Fitting a minibinder to a Mutator family transposase

The site on this target, a Mutator family transposase from Actinomycetes, is largely helical and rich in alanine, glycine and other nonpolar residues, with charged side chains scattered among them. The chemical problem is to cover such a surface closely without crowding it or burying an unpaired charge. The binder has 78 residues. All structures and effects on binding here are computed, not measured.

Target sequence: MLTVVGADGITPNGALIDEIVREGARRMLAAALEAEVDAYLAQLADQRDEHGRRLVVRNGYHAERAVATAAGPVAVKAPRVNDKRVEPDTGERKRFSSAILGA

Starting binder: SLKERLKRMEKVIKRIRKKSPKVANKFSKALSYFKDLVEFLEESGVSEEVLEEVEENAEEFFDEFEEELEKILKELEQ

The starting binder meets the target mainly through its second and third helices. Each candidate adds substitutions to the template, the best binder so far. Because substitutions arrive together, explanations are inferences.

1. Q: A colleague expects A30L, Y33I and E64W to weaken binding. Does the prediction agree?

A: Yes, predicted binding is weaker. In the template, helix 2 lays Tyr33 against target Val21 and Ala71, with Ala30 grazing Ile17 and Val21, while Glu64 on helix 3 meets target Leu2. The candidate has no reliable pose, so the cause stays open.

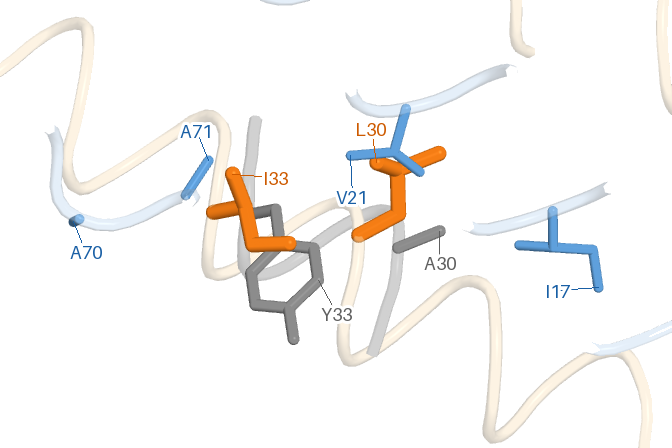
Y33I and A30L, laid onto the template's pose near target Ile17, Val21, Ala70 and Ala71, with old side chains gray, new ones orange and target residues blue. Here and below, any dashes link polar atoms that lie close in one sampled model; the text counts only contacts that most of the models share.

2. Q: Would L37F and F40E help or hurt the interaction?

A: They are predicted to hurt badly. On helix 2, Leu37 rests on target Ala25, Met28 and Thr69, and Phe40 on target Ile100. No dependable pose emerges, though a carboxylate would be a poor partner for isoleucine.

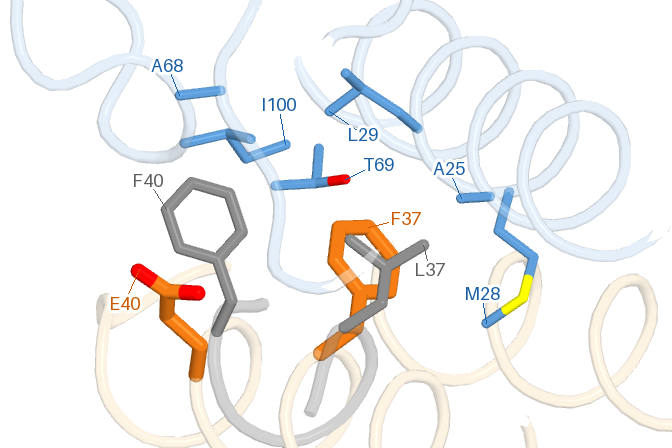
L37F and F40E with target Ala25, Met28, Leu29, Thr69 and Ile100.

3. Q: Is binding preserved with F34Y, V50A and E64I?

A: No, predicted binding falls sharply, and the pose is uncertain. The template's Phe34 covers target Val21, Gly24 and Met28, where a hydroxyl may lack a partner. Alanine would also offer less than Val50 does to target Ala32 and Ala35.

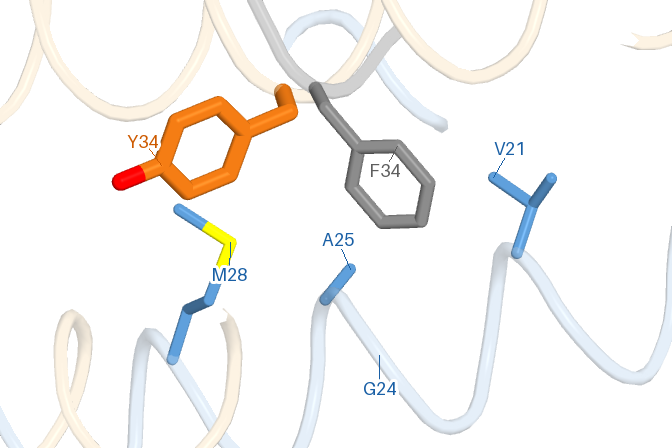
F34Y, laid onto the template's pose beside target Val21, Gly24, Ala25 and Met28.

4. Q: If the binder carried K22E and N57P, would binding get stronger?

A: Yes, much stronger in the prediction. On helix 3, Asn57 touches only target Ala31, whereas Pro57 also reaches Arg27 and Met28. The pose shifts: binder Ala58 meets target Met28 and Glu60 forms a salt bridge with target Arg27, while helix 2 gives up contacts with target Val4 and Pro12. Proline often disrupts helices, but its compact ring may suit this close approach. Position 22 makes no steady contact either way, so N57P is the likelier cause, though it is not tested alone. Both substitutions enter the template.

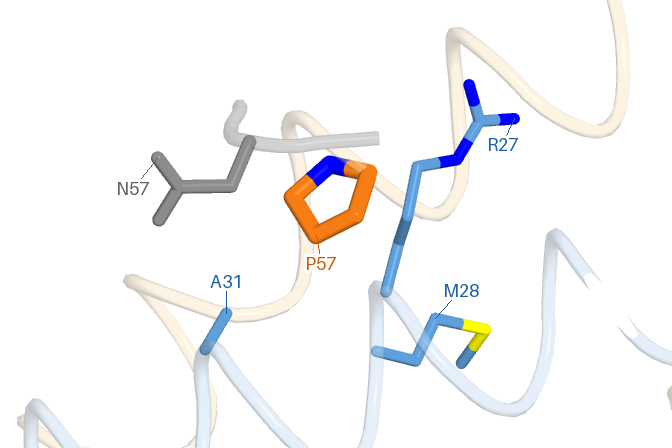
N57P with target Arg27, Met28 and Ala31.

5. Q: Do F40L, E68I and E75R undermine what the template does well?

A: Yes, severely, by prediction. Leu40 loses the hold Phe40 has on target Ile100, perhaps through shorter reach. Binder residue 68 trades target Leu16 and Ile20 for Val4. Arg75 finds new contacts at target Gly9 and Ile10, evidently without compensating.

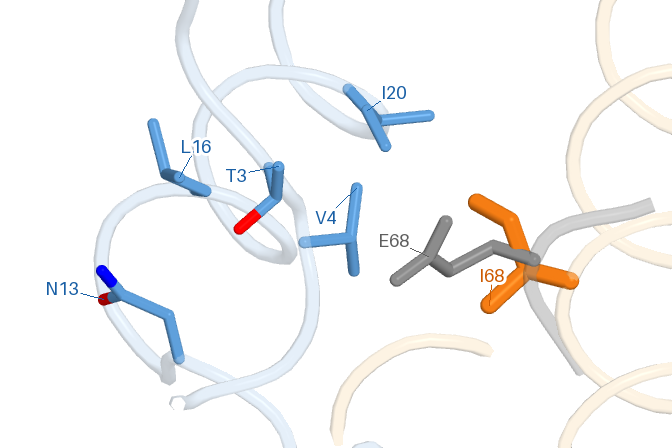
E68I with target Thr3, Val4, Asn13, Leu16 and Ile20.

6. Q: Is a colleague justified in expecting weaker binding from V50A and F65Y?

A: Yes, it is predicted to be far weaker. Val50 sits snugly against target Ala32, Ala35 and Glu36, which alanine only brushes, presumably being too short. Tyr65 loses the light contact of Phe65 with target Ile17 and Ile20, and binder Pro57 leaves target Ala31.

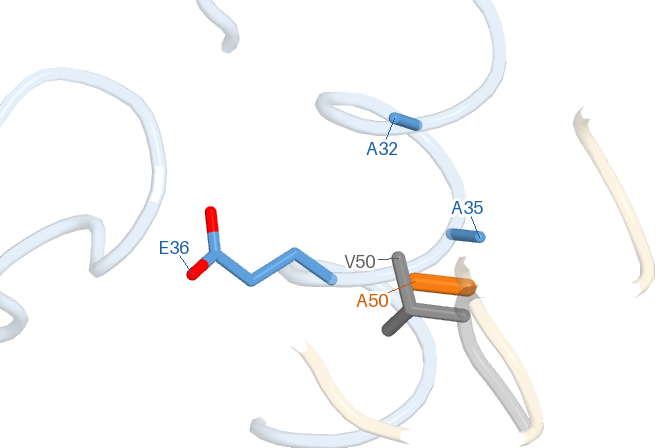
V50A with target Ala32, Ala35 and Glu36.

7. Q: Do E49V and E64Y help or hurt?

A: They hurt predicted binding. In this template Glu64 forms a salt bridge with target Arg27. Tyr64 lies against target Ile20 instead, and that nonpolar contact may not repay the lost charge pair. Val49 also drops a faint contact with target Ala39.

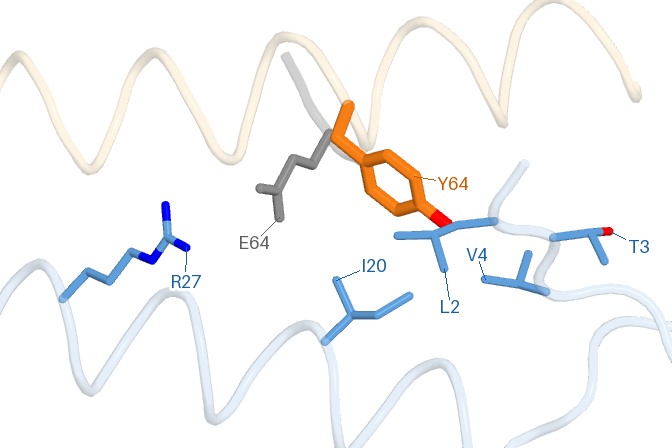
E64Y with target Leu2, Thr3, Val4, Ile20 and Arg27.

8. Q: Does binding survive K26A, V54I and P57L?

A: It is predicted to be greatly reduced, with no trustworthy pose. The template's Lys26 only skims the target, but Val54 fits against target Met28 and Ala32, one turn from Pro57. Enlarging both could crowd the meeting helices.

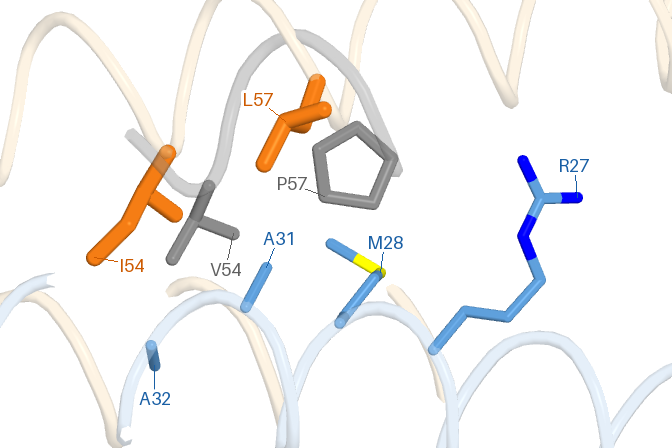
P57L and V54I with target Arg27, Met28, Ala31 and Ala32.

9. Q: Would K26E, L37F and P57M strengthen binding?

A: No, the prediction is much weaker binding. Met57 keeps only a trace of proline's contacts, at target Ala31. The pose shifts, Glu26 meets target Pro12, and binder Glu60 loses its salt bridge. Phe37 keeps target Met28 and Leu29 but misses Ala25. Losing the proline plausibly unseats helix 3.

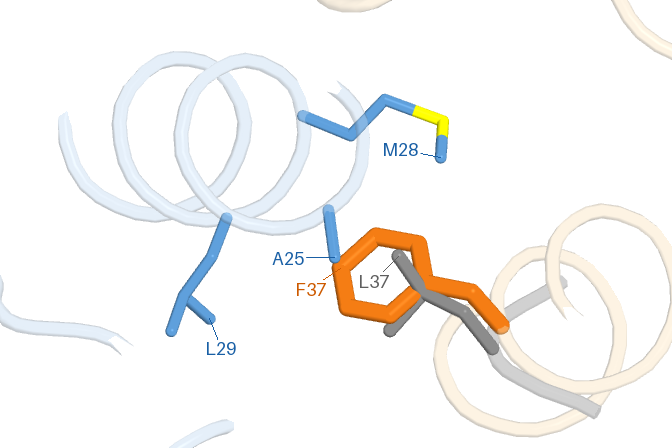
L37F with target Ala25, Met28 and Leu29.

10. Q: Do F40L, E53R and A58P undercut the template?

A: Yes, heavily, in the prediction. Arg53 keeps target Ala35 and adds a salt bridge to Asp38, but Leu40 again lets go of target Ile100. Pro58 contacts target Arg27 instead of Met28, and in the shifted pose Pro57 loses both. Consecutive prolines may distort the helix.

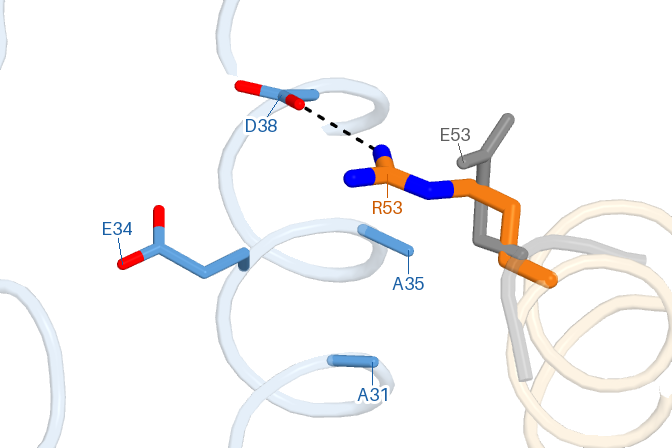
E53R with target Ala31, Glu34, Ala35 and Asp38.

11. Q: A colleague thinks F27W, A58F and E64Q will bind more poorly. Is that so?

A: Yes, far more poorly by prediction, and the pose is unresolved. The template's Phe27 touches target Ile17, and Ala58 touches target Met28, so larger rings may not fit. Neutral Gln64 also cannot form a salt bridge with target Arg27.

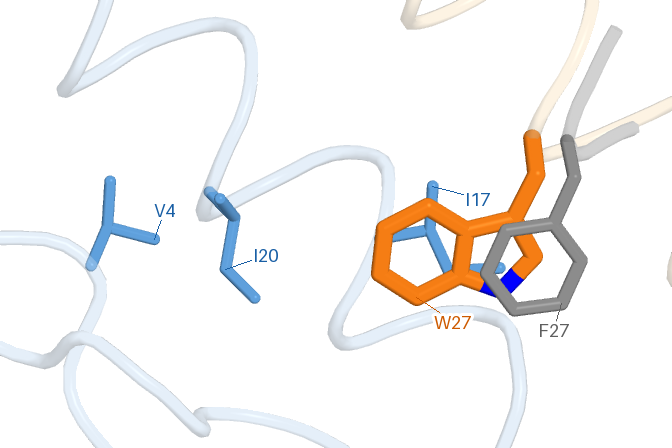
F27W with target Val4, Ile17 and Ile20.

12. Q: Are S44Y, E53V and I72F a help or a hindrance?

A: A large predicted hindrance. In the template, Ser44 grazes target Ala99 and Ile100, Glu53 rests on target Ala35, and Ile72 has no steady partner. The candidate cannot be placed reliably, and these modest contacts do not explain the loss.

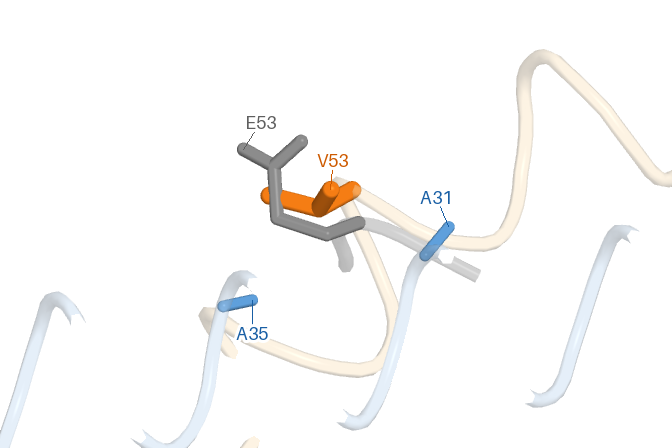
E53V with target Ala31 and Ala35.

13. Q: Is binding maintained with F40A and A58W?

A: No, predicted binding is reduced. Ala40 gives up target Ile100. Trp58 stays against target Met28 and adds a hydrogen bond to its backbone, but the pose shifts and binder Val50 leaves target Ala32. The bulky ring may be accommodated at its neighbours' expense.

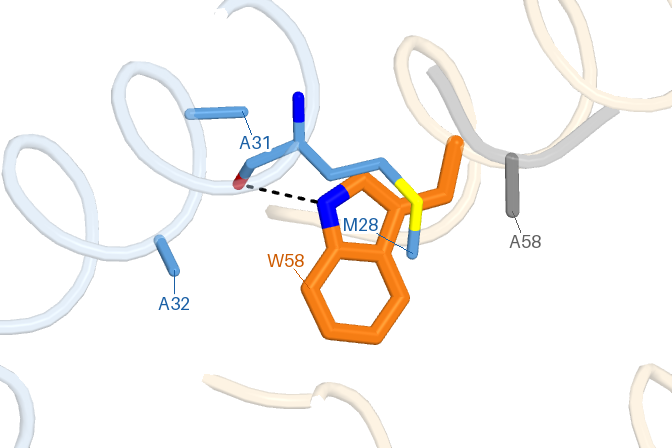
A58W with target Met28, Ala31 and Ala32.

14. Q: With E49P, V50I and E64P, would binding get stronger?

A: No, it is predicted to weaken instead. Ile50 retains all of valine's partners, while Pro49 loses the slight touch on target Ala39 and Pro64 the salt bridge to target Arg27. That lost pairing, or strain from extra prolines in helix 3, could be responsible.

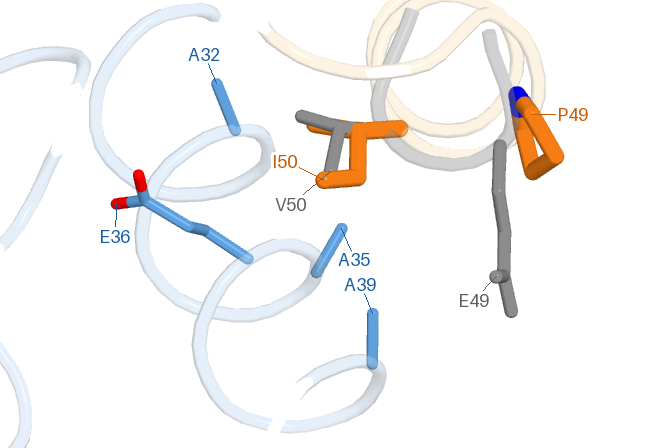
V50I and E49P with target Ala32, Ala35, Glu36 and Ala39.

15. Q: Do F40Y and S44E undermine the interface?

A: Yes, the predicted loss is large. Tyr40 replaces phenylalanine's packing on target Ile100 with a hydrogen bond to its backbone, and Glu44 only brushes target Ala99. This nonpolar loop segment seems to favor hydrophobic cover over polar groups.

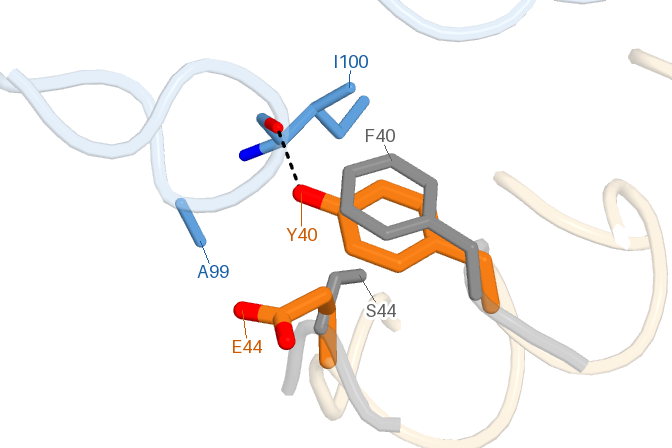
F40Y and S44E with target Ala99 and Ile100.

16. Q: Does the prediction support a colleague who expects Y33E, L41F and E53R to weaken binding?

A: No, predicted binding is comparable. Residue 41 moves from target Ile100 onto Met28, Leu29 and Ala32, and Arg53 again pairs with target Asp38. Glu33 keeps target Ala70 and Ala71 but loses Val21. Gains and losses may cancel, and the template stays.

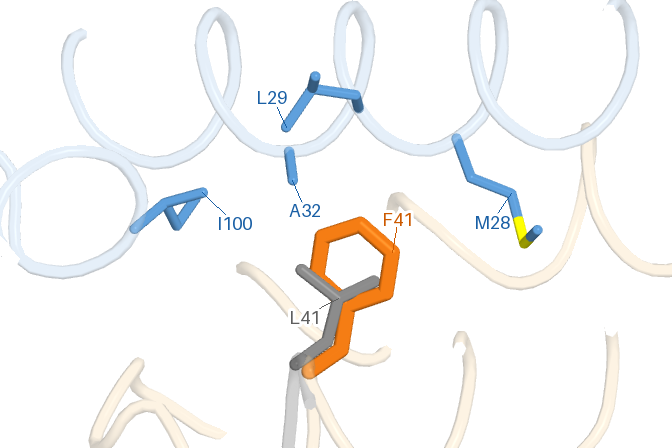
L41F with target Met28, Leu29, Ala32 and Ile100.

17. Q: Would V46R, E53Y and P57V help or hurt?

A: They hurt predicted binding greatly, leaving no credible pose. Arginine puts a charge where Val46, in the loop between the binding helices, touches target Ile100. Pro57 is removed again, and Tyr53 adds bulk by target Ala35. Any of these could contribute.

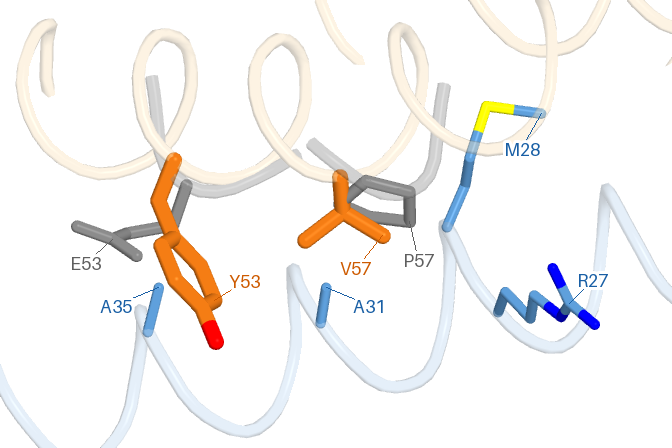
P57V and E53Y with target Arg27, Met28, Ala31 and Ala35.

18. Q: Is binding preserved with S44M and F61Y?

A: No, it declines in the prediction. Met44 gains firmer contact with target Ile100. Phe61 covers target Ile20, Val21 and Gly24, whereas Tyr61 leaves Val21, reaches Glu23 and hydrogen-bonds to Arg27. The pose shifts, and binder Phe34, Leu37 and Leu41 each lose a nonpolar contact, which may outweigh the gains.

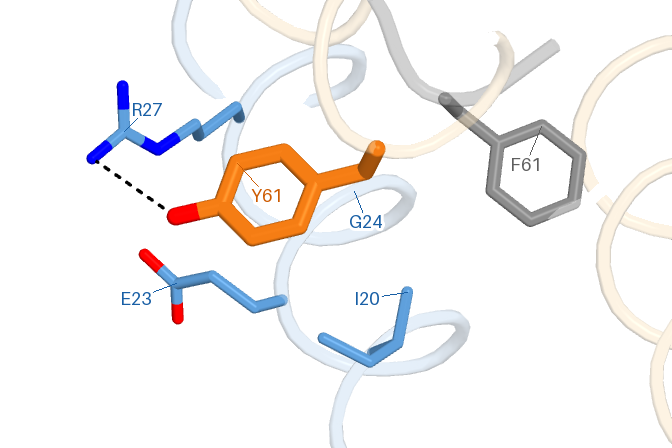
F61Y with target Ile20, Glu23, Gly24 and Arg27, the template laid onto the new pose.

19. Q: If the binder carried Y33K, L37F and V46L, would it bind more strongly?

A: Yes, predicted binding is stronger. Lys33 exchanges tyrosine's packing for a salt bridge with target Asp18. Phe37 keeps target Ala25, Met28 and Leu29 and adds Thr69. Leu46 maintains contact with target Ile100, while binder Leu41 moves to target Met28. Charge pairing and fuller packing may both contribute, but L37F also appears in two much poorer candidates, so its value may depend on its companions. All three substitutions are kept.

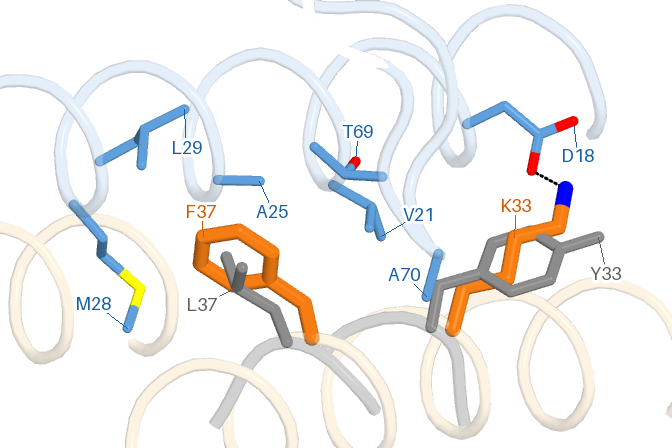
L37F and Y33K with target Asp18, Val21, Ala25, Met28, Leu29, Thr69 and Ala70.

Candidate 19 is the best overall. It carries K22E, Y33K, L37F, V46L and N57P, has a confidently modelled interface, and is predicted to bind far better than the starting design.

Final binder: SLKERLKRMEKVIKRIRKKSPEVANKFSKALSKFKDFVEFLEESGLSEEVLEEVEEPAEEFFDEFEEELEKILKELEQ

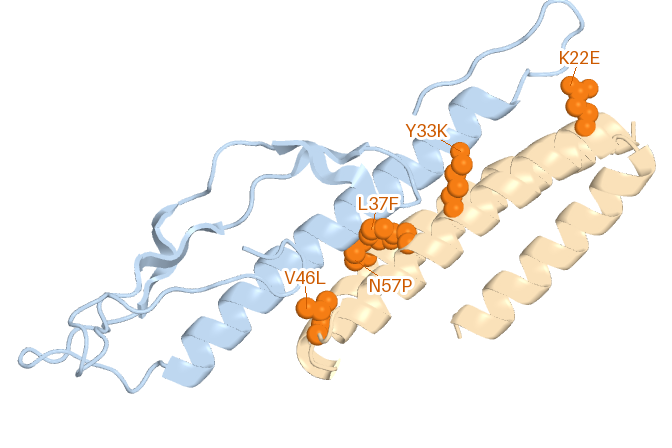
The final complex, target pale blue and binder pale orange, with side chains that differ from the start as orange spheres.

What does this target want? The predictions favor nonpolar cover around target Met28, supplied by binder Phe34, Phe37, Leu41, Val54, Pro57 and Ala58. They favor compact side chains where helix 3 comes close, especially proline at 57, with valine at 50 reaching target Ala32 and Ala35. Binder Phe40 and Leu46 cover target Ile100, while Phe61 and Phe65 cover target Ile20 and Val21. Beside this core, they favor complementary charges: binder Lys33 for target Asp18, and Glu60 and Glu64 for target Arg27.

With the caution that no substitution is tested alone, the predictions argue against replacing Phe40, Pro57 or Glu64, shrinking Val50, enlarging Ala58, or turning interface phenylalanines into tyrosines. A new hydrogen bond or salt bridge does not appear to repay disturbed nonpolar packing.